Scientist: The target is NADH dehydrogenase [ubiquinone] 1 alpha subcomplex assembly factor 3 from Glomeromycetes. The site spans a helical stretch and neighbouring strands and loops, and the binder is an antibody Fv.

The target sequence is: MASAFHNMFDDSATRSVTLVKQIRDDGFLLSSNVRLFGPVILLNGDVFLWDVPQNSKLSDEWNVDFMKIFEVIVPKPELLIVGTGKSIVPIAPKIRQYIHKLGMQIEILDTKNASSTFNVLTEEGRRVAAALLPLKPTSARTGKAL

The starting design is: VH: QVQLQESGPGLVKPSETLSLTCTVSGFSDSILGIHWVRQAPGKGLEWLGVIVFMDNTHYNTPFTSRLTISVDTSKNQFSLKLSSVTAADTAVYYCARFSPRRGLHWGQGTLVTVSS VL: EIVLTQSPDFQSVTPKEKVTITCRASQSKYSVFHWYQQKPDQSPKLLIKHATELASGIPSRFSGSGSGTDFTLTINSLEAEDAATYYCQQTYGGPITFGQGTKLEIK

Computed backbone of the complex, before any changes:
């Protein structure tokens, strides 16, 4: 019965994308029913584990190296949506400058708003990527609390 | 193919809780979300909030202390509860689903009057 | 938060004239931007999607333009049936913002 409802709502274009289905304290459930622990990048229909600092000092801890995937990816998204966890946390200005230099825009939101914005714009057909921290710091390598 | 229908009592007493349901046919889980919008008589459209996932809600700032939006997937029903109502909460209440191809797909709306 | 301000609030217009309604956003974001028409006792009806695309079934006398913070709805030759209230709307995620509305009446 659940698959029947899914099929009745299904738009062929929608089924070819990966969306955030649920936000967990320690990670994410995707529309593909894949469960991931820790930070993730959603990009071109794929998901990547994202091993980044998750403390309240992202402006001190994050550098452009954590964004290097966007330099090499083809096609590039128009917009990167960053989810900083339970609340909005500032990031270093050099990261915004780096992303802008790649021809992209960047928006910083809490993870709930970031996930919903990513889903809406992806459904709209825009080329967007998401870089999301979970609600509670969780290792991308082990899936355990930090 | 998505159809939305609001239902609930047309009259609510001041200080009580306004409670509405939105029955959605065509799906049991909504990743894009169900929005609630109201319109007081003779006034403009006012967005109240959205439930995007089963447990992820966003509320318009003035309503964060009074508004609860939820879903019952066993009944394909979305609910709105607005506590401590006053005459200022008298409005037509709509539920709506956003679609890239159709924008907001609106229900027919239901009038709720707050009066003694 | 993005605030949408429409102009004018009200306009009384002679049939066959051109009508222009503007909507200004308080800031520019990657937003989904739409125009709606609402007649009394009816749900809003989509007119223009993505700022410029005419919605299905909408007469070609309606058009939309603009980007960034400034958007315009144009009715090229007003018909009596176009008497209604018009709203602009934006969203880039969960939250939605509406303009305050523009009421058009026929002289």
């Amino acid at each position: 019965m659940a698959s029947a409802f899914h099929n009745m709502f299904d738009d062929s274009a929608t089924r070819s994308v990966t969306l955030v289905k649920q936000i967990r304290d320690d990670g994410f459930l995707l529309s593909s029913n894949v469960r991931l622990f820790g930070p993730v990048i959603l990009l071109n229909g794929d998901v990547f584990l994202w091993d980044v600092p998750q403390n309240s000092k992202l402006s001190d801890e994050w550098n452009v190296d954590f964004m290097k995937i966007f330099e090499v990816i083809v096609p590039k998204p128009e917009l990167l949506i960053v989810g900083t966890g339970k609340s909005i946390v500032p990031i270093a200005p050099k990261i915004r400058q780096y992303i802008h230099k790649l021809g992209m825009q960047i928006e910083i939101l809490d993870t709930k708003n970031a996930s919903s914005t990513f889903n809406v714009l992806t459904e709209e057909g825009r080329r967007v990527a998401a870089a999301l921290l979970p609600l509670k710091p969780t290792s991308a390598r082990t899936g355990k609390a930090l | 193919q998505v159809q939305l229908q609001e239902s609930g009592p047309g009259l609510v007493k001041p200080s009580e809780t306004l409670s509405l349901t939105c029955t959605v046919s065509g799906f049991s889980d909504s990743i894009l979300g169900i929005h609630w919008v109201r319109q007081a008589p003779g006034k403009g459209l006012e967005w109240l909030g959205v439930i995007v996932f089963m447990d992820n809600t966003h509320y318009n700032t003035p309503f964060t202390s009074r508004l609860t939006i939820s879903v019952d997937t066993s009944k394909n029903q979305f609910s709105l509860k607005l506590s401590s109502v006053t005459a200022a909460d008298t409005a037509v209440y709509y539920c709506a689903r956003f679609s890239p191809r159709r924008g907001l797909h609106w229900g027919q709306g239901t009038l709720v009057t707050v009066s003694s | 938060e993005i605030v949408l301000t429409q102009s004018p609030d009200f306009q009384s217009v002679t049939p066959k004239e051109k009508v222009t309604i503007t909507c200004r956003a308080s800031q520019s974001k990657y937003s989904v931007f739409h125009w709606y028409q609402q007649k009394p006792d009816q749900s809003p009806k989509l007119l223009i999607k993505h700022a410029t695309e005419l919605a299905s079934g909408i007469p070609s006398r309606f058009s939309g333009s603009g980007s960034g913070t400034d958007f315009t709805l144009t009715i090229n030759s007003l018909e009596a049936e176009d008497a209604a209230t018009y709203y602009c709307q934006q969203t880039y995620g969960g939250p939605i913002t509406f303009g305050q509305g523009t009421k058009l009446e026929i002289k």

Colleague: Every structure and outcome here is computed, with nothing measured in a lab. Numbering runs sequentially along each chain, and antibody residues are labelled heavy or light.

Scientist: What happens with heavy V52→T and heavy H58→A?

Colleague: Heavy V52 rests against target S116, and heavy H58 hydrogen-bonds to target N113 and S116. The design is predicted to bind worse than the start, which remains the parent. No reliable pose emerges, though alanine's inability to make those bonds may contribute.

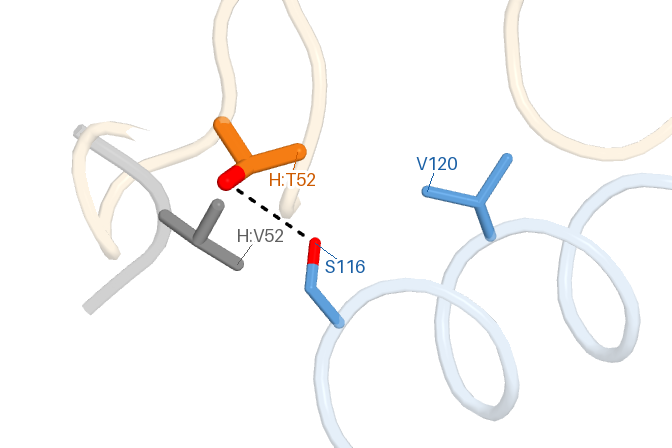
Heavy V52→T near target S116 and V120, with the old side chain gray, the new one orange and target residues blue. Only one of the repeated predictions is pictured each time, with dashes for its possible hydrogen bonds; a bond that most other predictions lack is treated as absent in the text.

Scientist: And heavy R101→K with light K29→V?

Colleague: Heavy R101 has no steady contact, while light K29 forms a salt bridge with target E107. Predicted affinity is far lower, and the pose is uncertain. Valine cannot keep the bridge, but either change could be responsible.

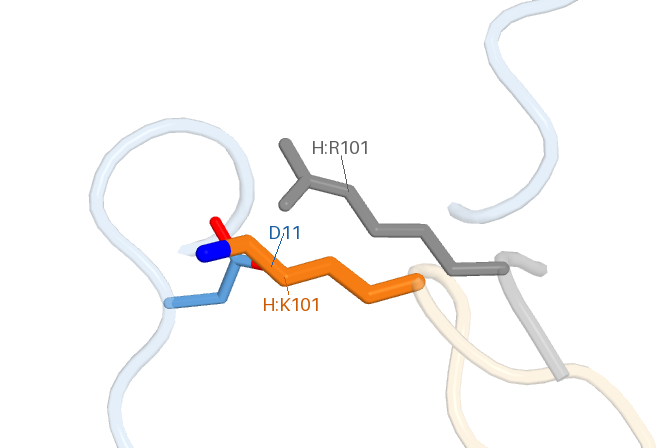
Heavy R101→K, overlaid on the parent's pose, near target D11.

Scientist: What about light V32→I?

Colleague: The valine lies against target E124. This change is predicted to improve binding, so the design becomes the parent. Isoleucine keeps that contact, the pose shifts, and heavy R101 gains a hydrogen bond to the backbone of target E123. The extra carbon may seat the antibody more snugly against the helix.

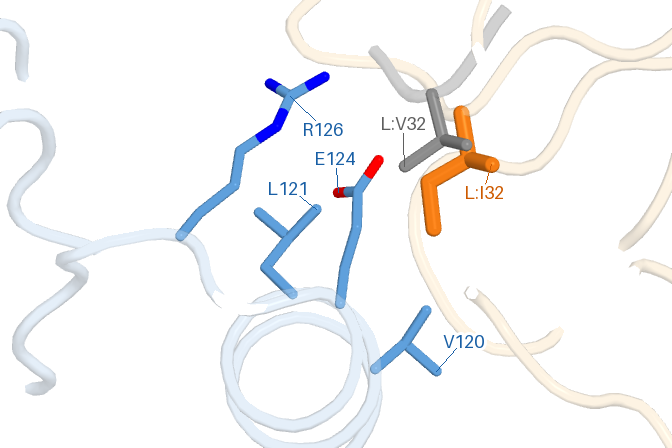
Light V32→I among target V120, L121, E124 and R126.

Scientist: How does heavy I31→V fare?

Colleague: The isoleucine touches target L19 and K21. The model makes this design far less likely to bind and cannot place it confidently. Valine is one carbon shorter, so reach may matter here.

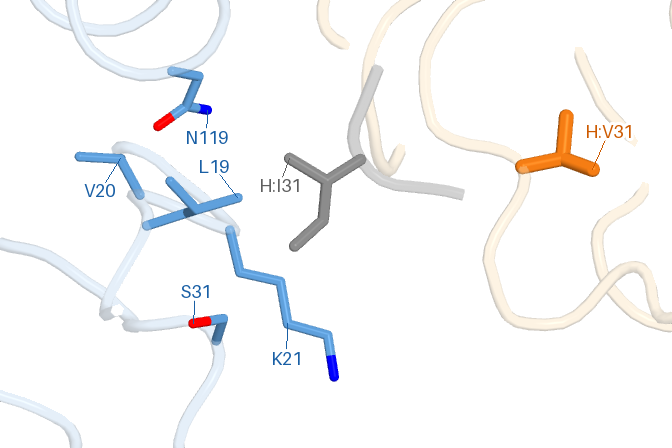
Heavy I31→V, overlaid on the parent's pose, near target L19, K21 and N119.

Scientist: Suppose we combine heavy P100→N and light Y92→M.

Colleague: Heavy P100 sits against target V120, E123 and E124. Light Y92 contacts target E107 and T117, with a backbone hydrogen bond to the latter. Together the changes are predicted to impair binding severely. There is no dependable pose, but trading two rings for flexible side chains could loosen the fit.

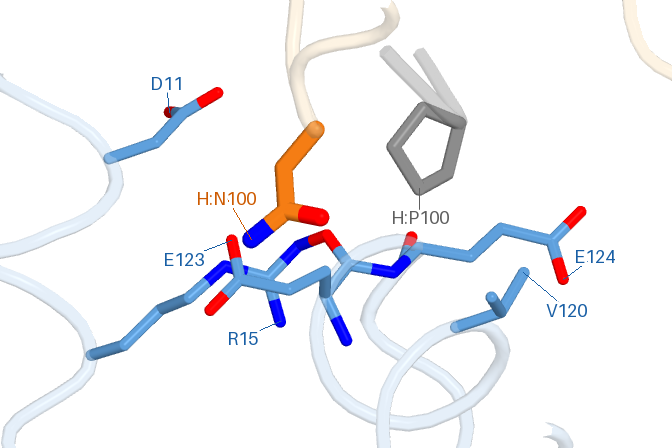
Heavy P100→N, overlaid on the parent's pose, near target V120, E123 and E124.

Scientist: What do heavy F98→M and light G94→T do?

Colleague: Heavy F98 only grazes target V120, as light G94 does target S116. Predicted affinity is lower. In a shifted pose, the methionine meets target E124, and the threonine touches target V120 and hydrogen-bonds to T117. However, heavy F53, N56 and R101 lose contacts with target I23, K112 and E123 respectively, which may outweigh the gains.

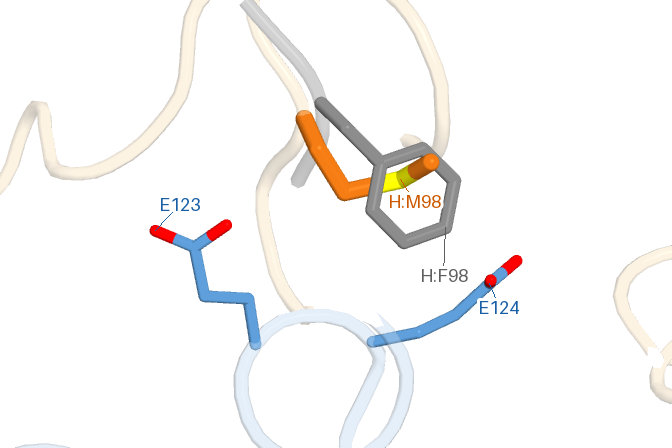
Heavy F98→M near target E123 and E124, with the parent overlaid on the new pose.

Scientist: And heavy F53→L with heavy P100→I?

Colleague: Heavy F53 nestles among target V20, K21, I23, S115 and N119, while heavy P100 meets target V120, E123 and E124. The design is predicted to bind much worse, with no settled pose. Both replacements are hydrophobic, suggesting that shape matters at one or both positions.

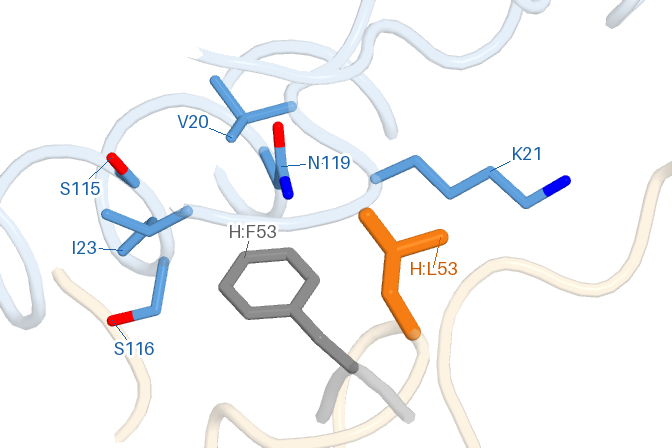
Heavy F53→L among target V20, K21, I23, S115 and N119.

Scientist: What follows from light I32→N?

Colleague: The isoleucine leans on target E124. Asparagine is predicted to diminish binding sharply, leaving the placement unclear. With isoleucine ahead of both valine and this similarly sized polar residue, the position seems to favor nonpolar bulk.

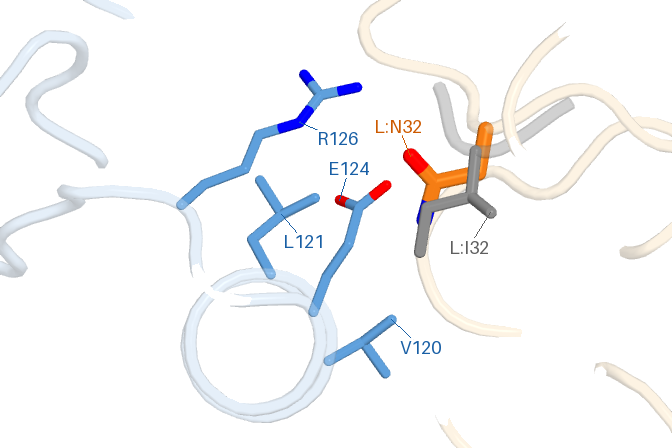
Light I32→N, overlaid on the parent's pose, near target L121, E124 and R126.

Scientist: How about heavy L32→N and heavy P100→A?

Colleague: Both original residues touch target E123, and the proline also reaches V120 and E124. By the model, this design is less likely to bind. The pose moves, and asparagine only skims target L19 and E123. Alanine contacts target E124 and makes a backbone-to-backbone hydrogen bond with E123. Losing heavy R101's hydrogen bond and light K29's salt bridge may cost more than that provides.

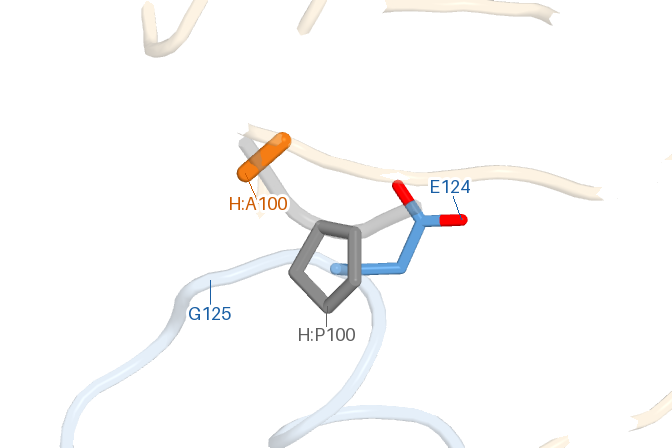
Heavy P100→A near target E124 and G125, with the parent overlaid on the new pose.

Scientist: What does light Y30→I do?

Colleague: The tyrosine lies against target L79 and Q105. Predicted affinity is much lower, and no trustworthy pose results. Isoleucine probably cannot cover the surface that the broad aromatic ring does.

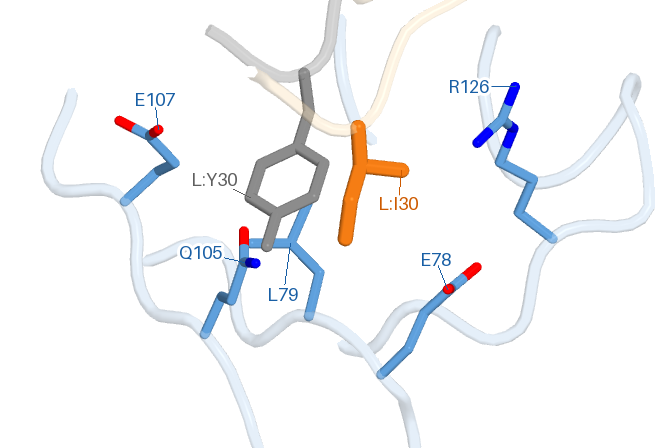
Light Y30→I near target E78, L79, Q105 and R126.

Scientist: And heavy N56→Y with heavy S99→Q?

Colleague: Heavy N56 touches target K112, while heavy S99 has no consistent partner. The pair is predicted to boost binding, and both carry forward into the parent. Tyrosine spans target K112 and N113, and glutamine brushes target E124. Heavy F98 and R101 gain contacts with that glutamate as heavy P100 loses its own, and light S31 gains a backbone hydrogen bond to target R126. The tyrosine's wider coverage may help, but neither change is isolated.

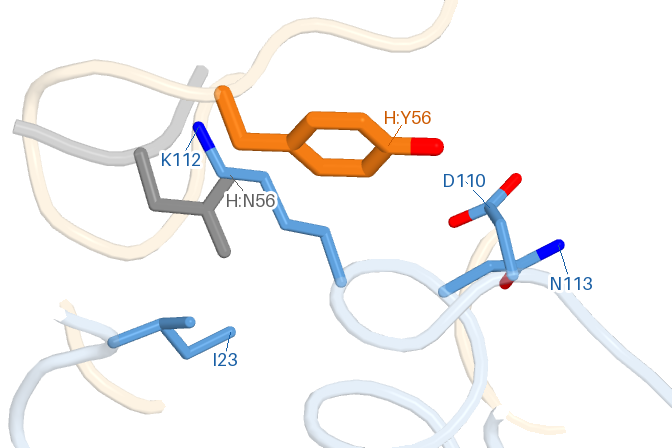
Heavy N56→Y near target D110, K112 and N113.

Scientist: What about heavy R101→K alone?

Colleague: In this parent, the arginine rests on target E124 and makes a backbone hydrogen bond with it. The design is predicted to bind far worse. Lysine makes only glancing contact with target E123, E124 and G125. Light H34 gains a hydrogen bond to target E124, but heavy I31, L32 and P100 lose contacts. Positive charge alone seems insufficient, so arginine's reach or flat end group may matter.

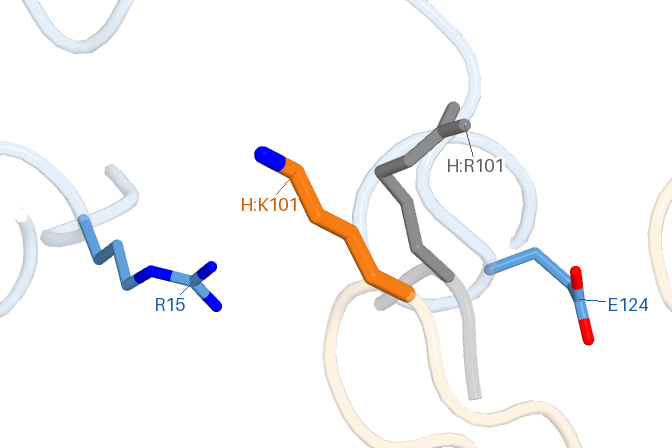
Heavy R101→K near target R15 and E124, with the parent overlaid on the new pose.

Scientist: Take heavy I31→F with heavy Y56→N.

Colleague: Heavy I31 now contacts target K21 and N119, and heavy Y56 covers target K112 and N113. These changes are predicted to impair binding. Phenylalanine meets target L19 and S31 instead, and asparagine keeps only K112. Heavy L32 also loses target N119. Those losses may outweigh new contacts from heavy H58 and light Y30.

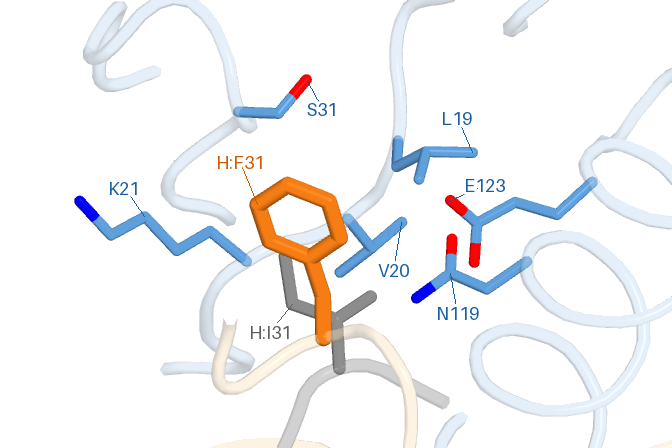
Heavy I31→F among target L19, K21, S31 and N119.

Scientist: How do heavy F53→Q and light Y92→Q compare with the parent?

Colleague: Heavy F53 fits against target V20, K21, I23, S115 and S116, and light Y92 against target E107. Predicted affinity is lower. Heavy Q53 scarcely reaches target K21, and light Q92 just brushes target T117 and L121. Flexible polar side chains apparently replace little of the aromatic packing.

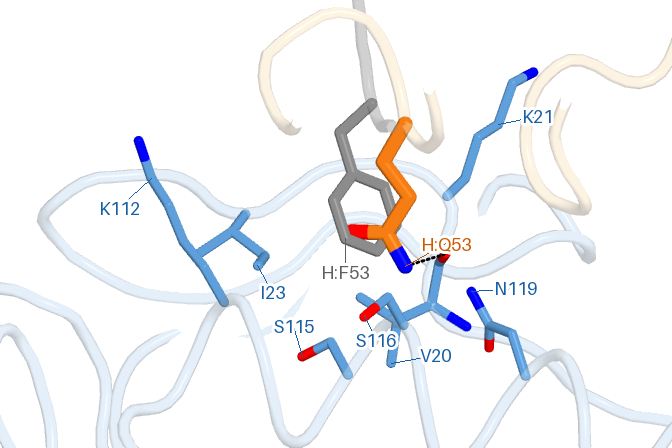
Heavy F53→Q among target V20, K21, I23, S115 and S116.

Scientist: And heavy V52→L with heavy Y56→Q?

Colleague: Heavy V52 lightly touches target S116, while heavy Y56 lies along target K112 and N113. This design is far less likely to bind, by the model. Leucine presses on target S116, glutamine retains only K112, and the pose shifts, bringing heavy M54 and F78 against target Q22 and F5. Extra bulk may displace the loop, or the missing ring may matter.

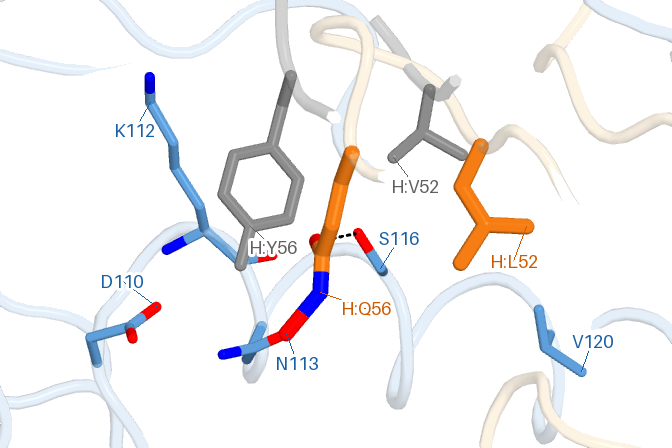
Heavy Y56→Q and heavy V52→L near target K112, N113 and S116.

Scientist: What comes of heavy M54→D and heavy F98→R?

Colleague: Heavy M54 has no stable contact, and heavy F98 sits against target V120 and E124. The design is predicted to bind better and becomes the parent. Arginine keeps the V120 contact and forms salt bridges with target E123 and E124, while light Y30 and Y92 gain contacts. Charge pairing is a plausible reason, although the aspartate, itself without a steady partner, could contribute indirectly.

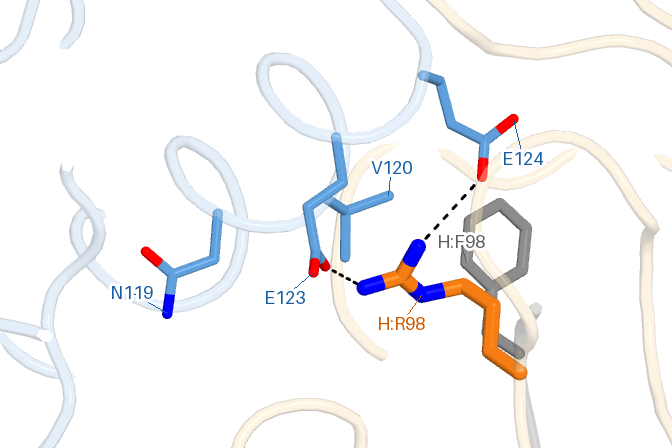
Heavy F98→R near target V120, E123 and E124.

Scientist: What about heavy Y56→H?

Colleague: The tyrosine still covers target K112 and N113. Predicted affinity is about the same, so the parent stays. Histidine touches target K112 and, along with heavy H58, hydrogen-bonds to target N113, while light Y92 loses target L79. Either ring seems to suit this spot.

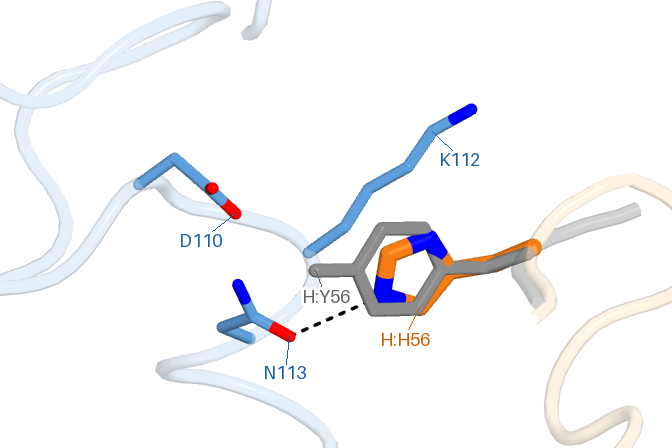
Heavy Y56→H near target D110, K112 and N113.

Scientist: Which design ranks highest overall?

Colleague: The one carrying light V32→I with heavy M54→D, N56→Y, F98→R and S99→Q. It is predicted to bind far better than the start, and its interface is modelled with confidence.

Its sequence is: VH: QVQLQESGPGLVKPSETLSLTCTVSGFSDSILGIHWVRQAPGKGLEWLGVIVFDDYTHYNTPFTSRLTISVDTSKNQFSLKLSSVTAADTAVYYCARRQPRRGLHWGQGTLVTVSS VL: EIVLTQSPDFQSVTPKEKVTITCRASQSKYSIFHWYQQKPDQSPKLLIKHATELASGIPSRFSGSGSGTDFTLTINSLEAEDAATYYCQQTYGGPITFGQGTKLEIK

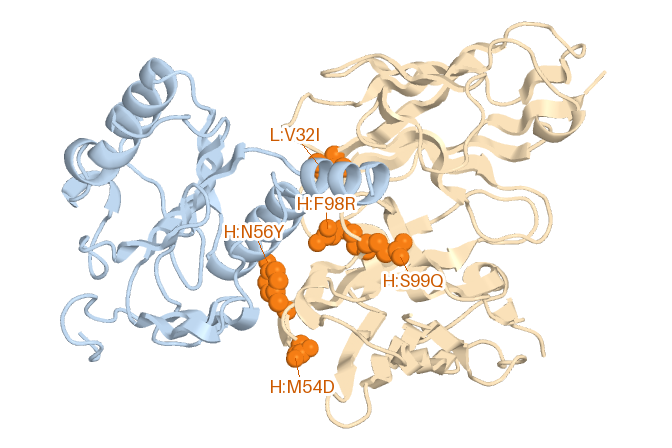
The final complex, with the target pale blue, the binder pale orange and side chains that differ from the start as orange spheres.

Scientist: So what does this target want from a binder?

Colleague: Around target E123 and E124, the predictions favor arginines at heavy 98 and 101, with nonpolar packing from light I32 and heavy P100. Elsewhere they favor rings: heavy F53 against target V20, K21 and I23, tyrosine or histidine at heavy 56 against target K112 and N113, and light Y30 and Y92 around target L79. Heavy I31 rests on target K21, while heavy D55 adds a modelled salt bridge to target K112 and light H50 a hydrogen bond to target E124.

The clearest predicted penalties come from single changes: avoid valine at heavy 31, lysine at heavy 101, isoleucine at light 30 and asparagine at light 32. The preferences at heavy 53, 98 and 100 and light 92 rest on paired changes and are less certain. Overall, the predictions favor matching reach and shape as well as charge, so even a conservative replacement deserves caution.